Client: A methionine stands on a target loop that also carries an isoleucine and two consecutive prolines, beside a helical surface with several arginines. The target is an HTH hxlR-type domain-containing protein from Bacillota.

Its sequence: MEQYKRKEDCPLTFALTLIGSKWRLPIIWALWNGKILRYNELKRRIDGITNMVLSQSLREMENQGLILRKQYMEIPPRVEYSLTKDGEALIPSLESLAKWGKAMQNK

The starting 80-residue minibinder: SEEDEEEWDKDDLRVNIEMLLEDLEKKAKKSKSPKAKKLLKAIKRIRKKLKAGEDLKKVYLKAFKVGKKVEKMVEEEKNQ

This is the structural model for those sequences.
Amino acid sequence: MEQYKRKEDCPLTFALTLIGSKWRLPIIWALWNGKILRYNELKRRIDGITNMVLSQSLREMENQGLILRKQYMEIPPRVEYSLTKDGEALIPSLESLAKWGKAMQNK
Amino acid sequence: SEEDEEEWDKDDLRVNIEMLLEDLEKKAKKSKSPKAKKLLKAIKRIRKKLKAGEDLKKVYLKAFKVGKKVEKMVEEEKNQ
């Protein structure tokens, strides 16, 4: 975490540090649609993601303020994931990007 | 109806234990309570058991017990 940020003079480059990896947008989209998901529910919605990649992505996204992890002290354990307000604020931008992407696919 | 089988998935359980221990360690390190050092030692022992391959359900139960103590410690600090 010590060298992961670059100067803030390019907001788009900064946005890529938050959402630019392969799995970040699929995770955000699954949480938007599911609202509150347990780990295995989230994993099942994302074809091909491994436990290692998902767990690391969730840890990073929580540190970045994009998701909320709520851990209940229960037996067996219950942990729930959802988007924060900052994470939800990204959704309109993703919808616009998806429209652009669909237009490019049709060319 | 299938929730019980999925709740004890070993890969999921390992992740949950790791994240719980991280949370508990952060809370104990912030605490000024004299109990904090003992709890940090307990967390360290649980991490060693996790790395050594001890049964994950047993490891979680140990982390759960320590977690209850950390919660009590934090609650007591709020009342002072």
């Amino acid at each position: 975490m010590e060298q992961y940020k670059r100067k803030e003079d390019c907001p788009l480059t900064f946005a890529l540090t938050l959402i630019g990896s392969k799995w970040r947008l699929p995770i955000i989209w699954a949480l938007w649609n599911g609202k509150i998901l347990r780990y295995n529910e989230l994993k099942r919605r994302i074809d091909g993601i491994t436990n290692m990649v998902l767990s690391q992505s969730l840890r990073e996204m929580e540190n970045q303020g994009l998701i909320l992890r709520k851990q209940y002290m229960e037996i067996p354990p219950r942990v729930e994931y959802s988007l924060t307000k900052d994470g939800e604020a990204l959704i309109p931008s993703l919808e616009s990007l998806a429209k652009w992407g669909k237009a490019m696919q049709n060319k | 109806s299938e929730e019980d089988e999925e709740e004890w998935d070993k890969d999921d359980l390992r992740v949950n234990i790791e994240m719980l221990l991280e949370d508990l360690e952060k809370k104990a390190k912030k605490s000024k309570s004299p109990k904090a050092k003992k709890l940090l030692k307990a967390i360290k022992r649980i991490r060693k058991k996790l790395k050594a391959g001890e049964d994950l359900k047993k490891v979680y139960l140990k982390a759960f017990k320590v977690g209850k103590k950390v919660e009590k410690m934090v609650e007591e600090e709020k009342n002072q």

Consultant: The binder's first and fourth helices flank that loop, while its second lies across the neighboring helices and strands. All structures and binding effects here are inferred by computation, not observed.

Client: The first swap in the binder is glutamate 3 to methionine, in helix 1, where the glutamate has no lasting target contact.

Consultant: It is predicted to be neutral. Methionine finds no partner either, so the start remains the working design.

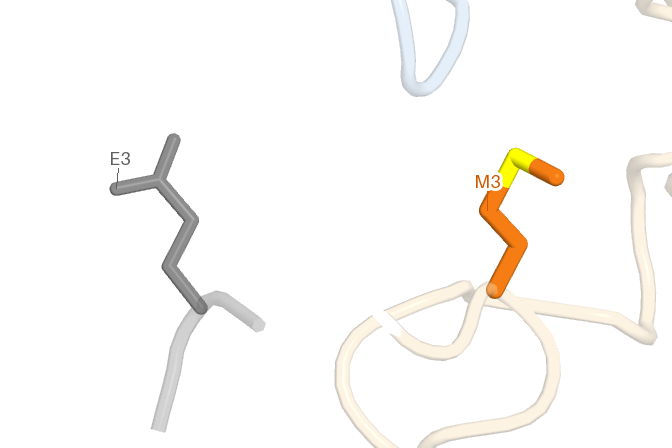
Glutamate 3 to methionine, with the old side chain gray and the new orange; target residues, blue elsewhere, are too distant to draw. Each close-up shows one of several predicted models, with close polar atoms joined by dashes; a bond that most other predictions lack is treated as absent in the text.

Client: And glutamate 3 to tyrosine?

Consultant: Predicted affinity is essentially unchanged, and the swap is dropped. Binder Val15 picks up target Tyr39, but position 3 still seems out of reach.

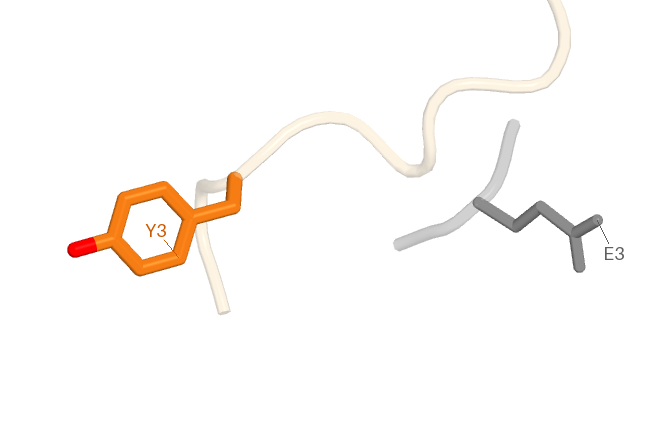
Glutamate 3 to tyrosine, with no target residue near enough to show.

Client: What about tyrosine 60 to arginine, in helix 4? The tyrosine hydrogen-bonds to the target's Glu74 backbone and rests against its Pro77.

Consultant: That is expected to hurt badly. No reliable bound arrangement emerges, perhaps because the ring and hydroxyl help hold the loop.

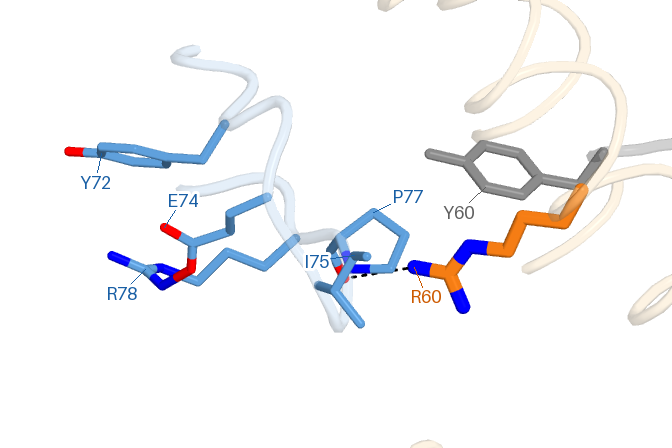
Tyrosine 60 to arginine, near target Glu74, Pro77 and Arg78.

Client: Suppose the same position goes from tyrosine 60 to leucine.

Consultant: Predicted affinity is again much lower, and the binder's placement is uncertain. A hydrophobic side chain alone apparently falls short, so tyrosine stays.

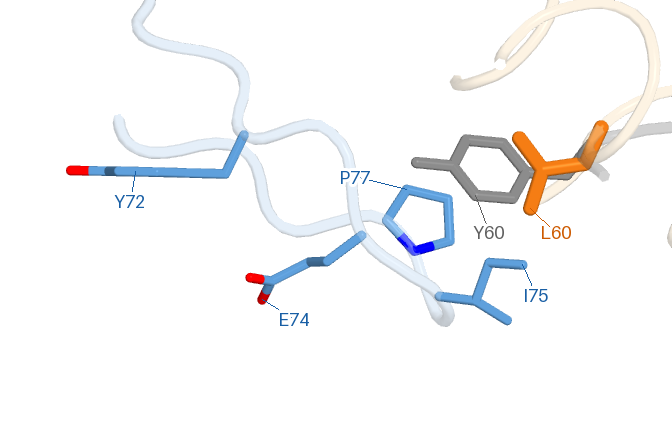
Tyrosine 60 to leucine, near target Glu74, Ile75 and Pro77.

Client: Next is glutamate 7 to valine, in helix 1. This glutamate has no consistent partner.

Consultant: The predicted effect is neutral. Valine meets target Pro76 and binder Val15 reaches target Tyr39, but these contacts seem to add little. Glutamate stays.

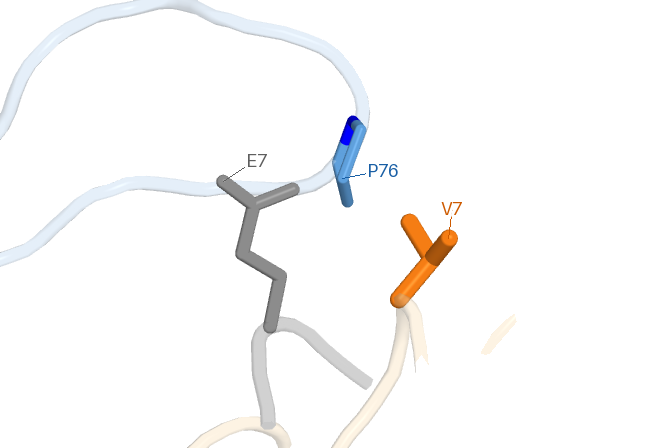
Glutamate 7 to valine, beside target Pro76.

Client: How does phenylalanine 64 to methionine fare? This helix 4 ring covers target Met73, Glu74 and Ile75.

Consultant: It is predicted to be deleterious and is set aside. The complex is too uncertain to read contacts from; a flexible chain may support the loop poorly.

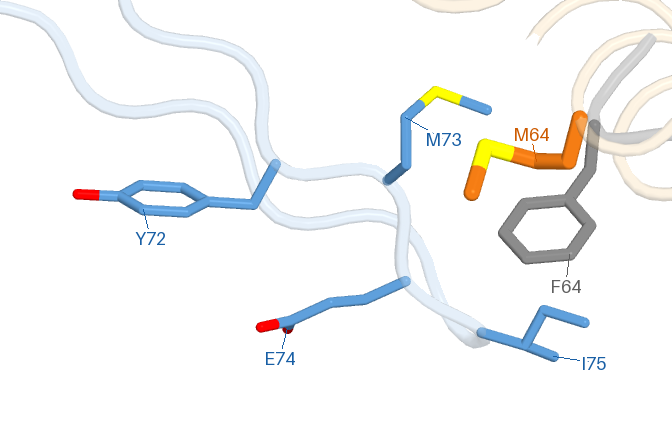
Phenylalanine 64 to methionine, by target Met73, Glu74 and Ile75.

Client: What of valine 15 to phenylalanine, in helix 2? Valine touches target Ser55.

Consultant: Predicted affinity is much higher, and this becomes the working design. The ring keeps Ser55 and reaches target Leu58, although binder Leu13 leaves target Pro77. It probably buries hydrophobic surface that valine is too short to cover.

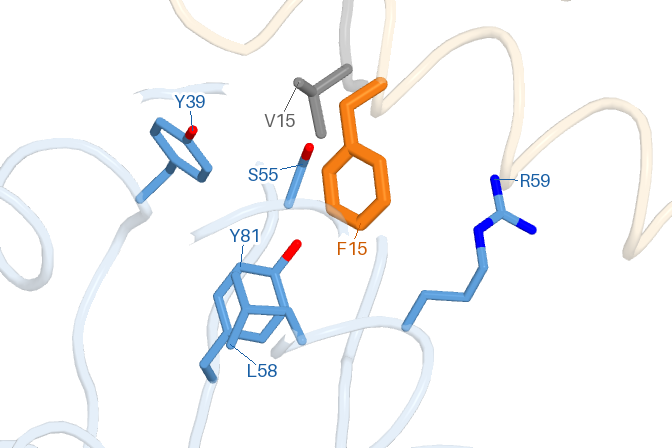
Valine 15 to phenylalanine, among target Tyr39, Ser55 and Leu58.

Client: Then lysine 68 to methionine, in helix 4, where lysine grazes target Met73?

Consultant: No real change is predicted, so lysine stays. Methionine also only brushes Met73, presumably too lightly to matter.

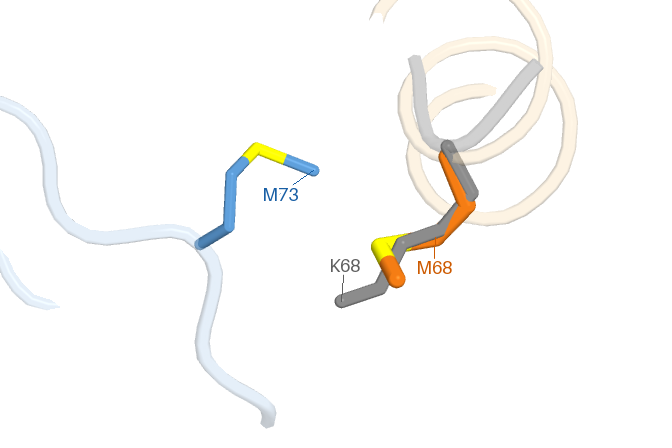
Lysine 68 to methionine, near target Met73.

Client: This step pairs glutamate 7 to phenylalanine with glutamate 22 to tyrosine. The former now touches target Pro76; the latter, in helix 2, forms a salt bridge with target Arg59.

Consultant: Together they are expected to hurt severely, and neither is kept. There is no trustworthy pose. Losing the charge pair or adding bulk could be responsible, but the swaps cannot be separated.

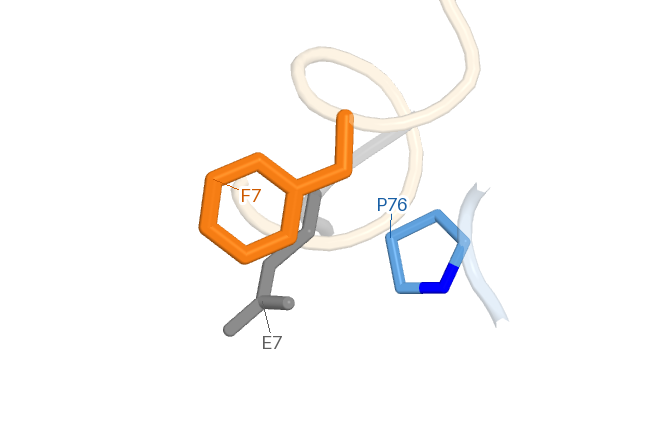
Glutamate 7 to phenylalanine, beside target Pro76.

Client: How about phenylalanine 64 to valine, replacing the ring against target Met73, Glu74 and Ile75?

Consultant: It is expected to help, and joins the working design. Valine touches only Met73, which binder Leu20 now contacts too. Since methionine is deleterious in the earlier prediction, the advantage may lie in a compact, rigid shape rather than simply in removing the ring.

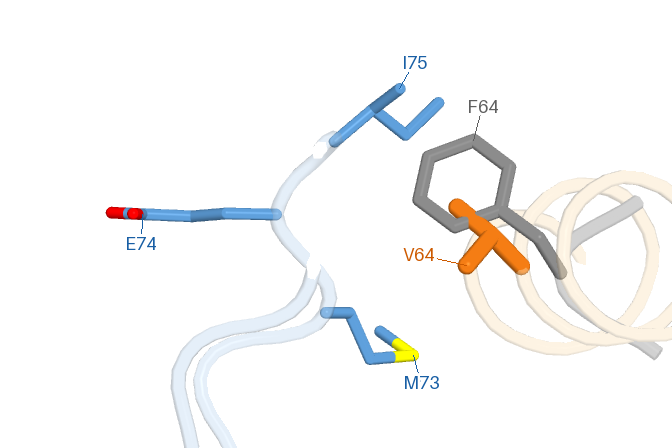
Phenylalanine 64 to valine, by target Met73, Glu74 and Ile75.

Client: Now aspartate 11 to leucine with leucine 61 to glutamate. The aspartate, in helix 2, skims target Asn40 and Asn51; the leucine, in helix 4, sits against target Ile75.

Consultant: Predicted affinity is far lower, so both are dropped. The new leucine meets Asn51 and the glutamate meets Ile75, while binder Phe15 shifts from target Ser55 and Leu58 to Arg59 and Arg69. A charge against isoleucine is plausibly costly, though either swap could cause the shift.

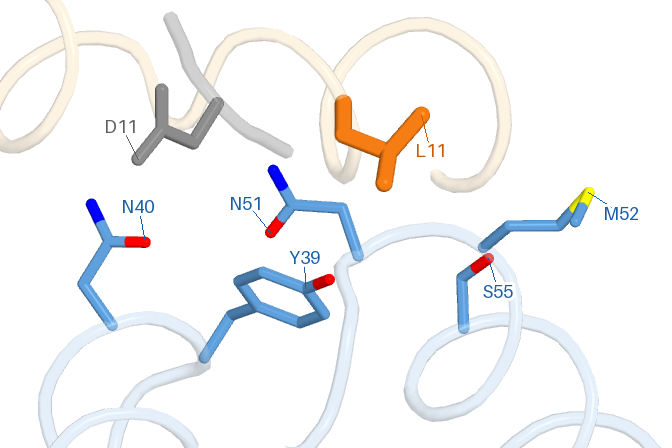
Aspartate 11 to leucine, near target Asn40, Asn51 and Ser55.

Client: And aspartate 4 to glutamate with aspartate 12 to phenylalanine? The first has no stable contact; the second, in helix 2, lies against target Tyr39.

Consultant: The pair is predicted to be beneficial and is carried forward. Binder Glu4 reaches target Pro76, and Phe12 spans target Tyr39 and Val79. In helix 1, Glu6 gains a backbone hydrogen bond to target Asn40 and a salt bridge to target Arg44, and Glu7 pairs with target Arg38, while binder Asp9 loosens from Asn40. Better burial and charge pairing may both contribute, but neither swap earns sole credit.

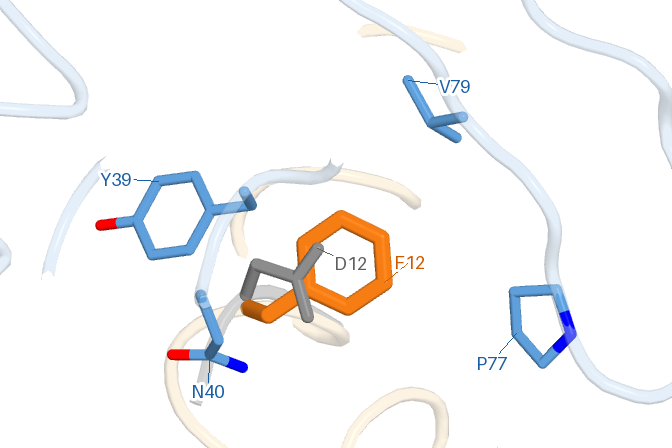
Aspartate 12 to phenylalanine, among target Tyr39, Pro77 and Val79.

Client: What about glutamate 3 to asparagine plus aspartate 9 to leucine? The glutamate is unengaged, and the aspartate, in a binder loop, just brushes target Asn40.

Consultant: They are predicted to be strongly deleterious and are discarded. Neither new residue holds the target, and binder Glu4 and Glu6 lose their partners. Given the earlier tolerance at position 3, the loop swap may be displacing helix 1, though it is not tested alone.

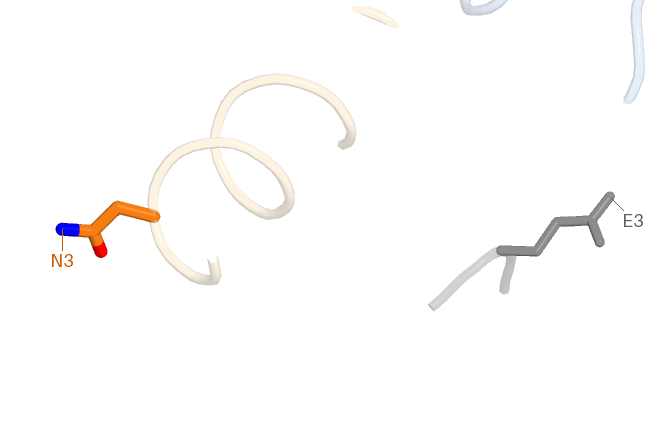
Glutamate 3 to asparagine, with no target residue within drawing range.

Client: Next comes methionine 19 to valine, in helix 2. Methionine lies along target Arg69.

Consultant: Predicted affinity is lower, so methionine stays. Valine touches target Arg59 and Arg69, but binder Asp23 trades its Arg69 salt bridge for Arg59 and approaches target Glu62. Those like charges may explain the cost.

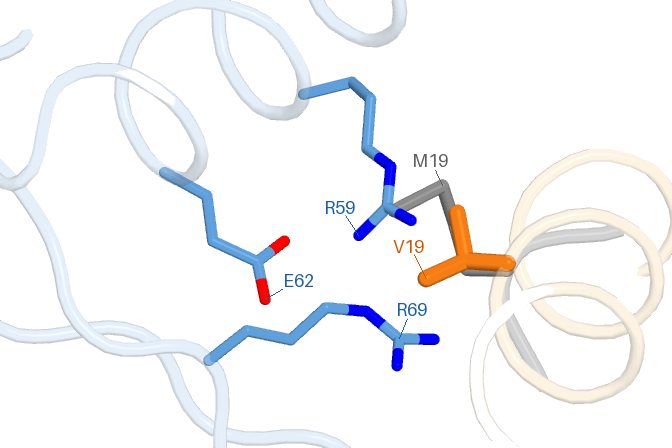
Methionine 19 to valine, near target Arg59, Glu62 and Arg69.

Client: And glutamate 7 to proline? The glutamate now pairs with target Arg38 and touches target Pro77.

Consultant: A large loss of affinity is predicted, and the swap is rejected. Proline meets target Pro76, but the salt bridge goes, as do binder Glu6's hydrogen bond and salt bridge. Proline probably distorts helix 1 besides removing the charge.

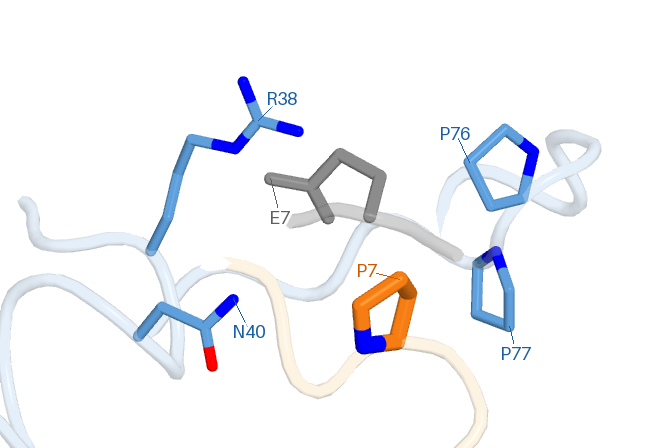
Glutamate 7 to proline, near target Arg38, Pro76 and Pro77.

Client: What does methionine 19 to phenylalanine do to the contact with target Arg69?

Consultant: It is expected to hurt greatly, so methionine remains. The ring contacts target Arg59 and Arg69, while binder Phe15 loses target Leu58. With valine also disfavored, this spot seems to suit a slender, flexible chain.

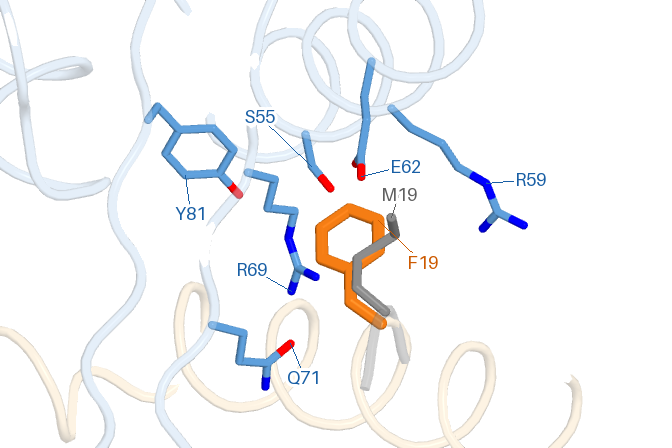
Methionine 19 to phenylalanine, among target Arg59, Glu62 and Arg69.

Client: Consider phenylalanine 15 to valine with asparagine 16 to glutamine. The ring touches target Tyr39, Ser55 and Leu58, and the asparagine hydrogen-bonds to target Gln71.

Consultant: Predicted affinity falls sharply, and neither is adopted. Glutamine bonds to target Arg69 and Tyr81 and touches Val79, but valine retains only Ser55. Losing the ring is the likely cause, given the earlier single swap there.

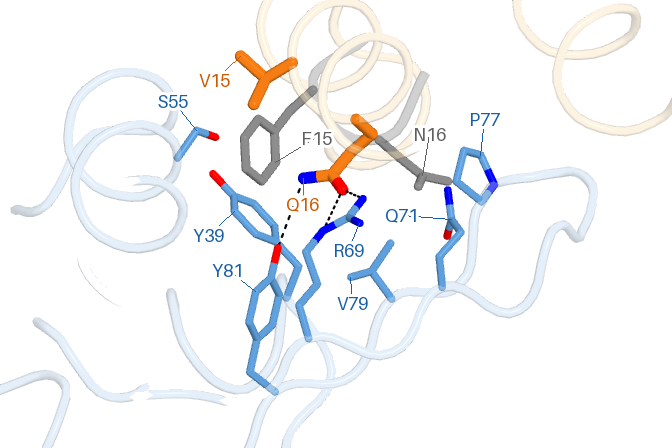
Phenylalanine 15 to valine and asparagine 16 to glutamine, near target Ser55, Arg69, Gln71 and Tyr81.

Client: How about glutamate 71 to methionine, in helix 4? The glutamate leans on target Met73.

Consultant: That is predicted to be neutral, leaving the working design as it is. Methionine only skims Met73, suggesting a peripheral contact.

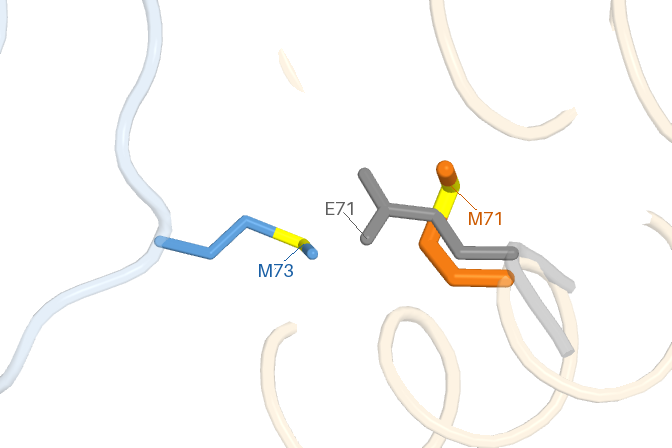
Glutamate 71 to methionine, beside target Met73.

Client: And glutamate 6 to leucine with aspartate 23 to glutamine? The glutamate engages target Asn40 and Arg44; the aspartate, in helix 2, pairs with target Arg69.

Consultant: This step gives much lower predicted affinity and is not kept. Leucine rests on Asn40, and glutamine hardly reaches Arg69. Binder Glu3 takes over the Asn40 and Arg44 links, but binder Asp11 loses its bond to target Asn51, and Phe15 leaves target Tyr39. Removing either acid may unsettle the fit.

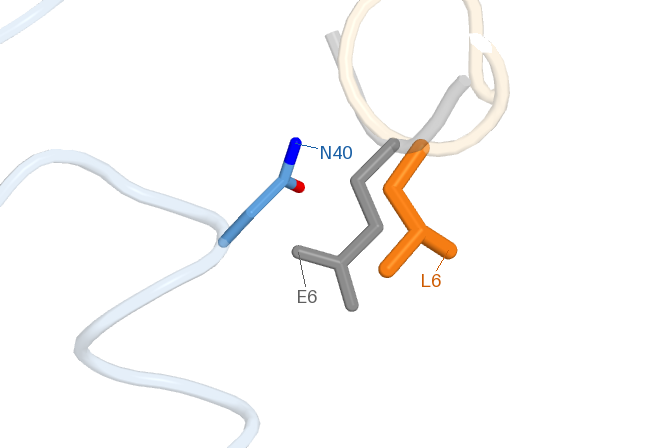
Glutamate 6 to leucine, beside target Asn40.

Client: Which design comes out best overall?

Consultant: The one combining valine 15 to phenylalanine, phenylalanine 64 to valine, aspartate 4 to glutamate and aspartate 12 to phenylalanine. Its predicted affinity is much higher than the start's, and its interface is modelled with confidence.

Its sequence: SEEEEEEWDKDFLRFNIEMLLEDLEKKAKKSKSPKAKKLLKAIKRIRKKLKAGEDLKKVYLKAVKVGKKVEKMVEEEKNQ

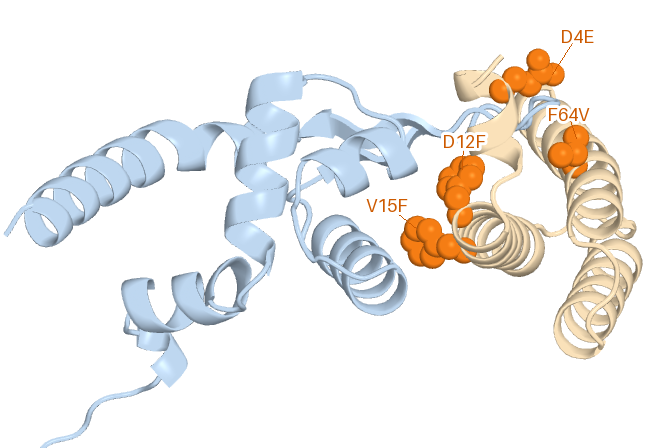
The whole final complex, target pale blue and binder pale orange, with side chains that differ from the start as orange spheres.

Client: So what does this target want from a binder?

Consultant: The predictions favor an aromatic ring at binder position 15, reaching target Tyr39, Ser55 and Leu58, with flexible Met19 nearby. Binder Phe12 is favored too, though only tested alongside Glu4. Against the target loop, they favor Tyr60 for its ring and hydrogen bond, and compact Val64 at target Met73. Binder Trp8 and Leu61 cover target Ile75, but neither is tested alone.

Around that core, binder acids at 6, 7, 18, 22 and 23 match the target's arginines, although the evidence comes from modelled contacts and swaps that change more than charge. The predictions argue against stripping those acids, putting proline at 7, replacing Tyr60, or placing a branched or aromatic residue at 19. Single swaps at 3, 68 and 71 offer no expected gain.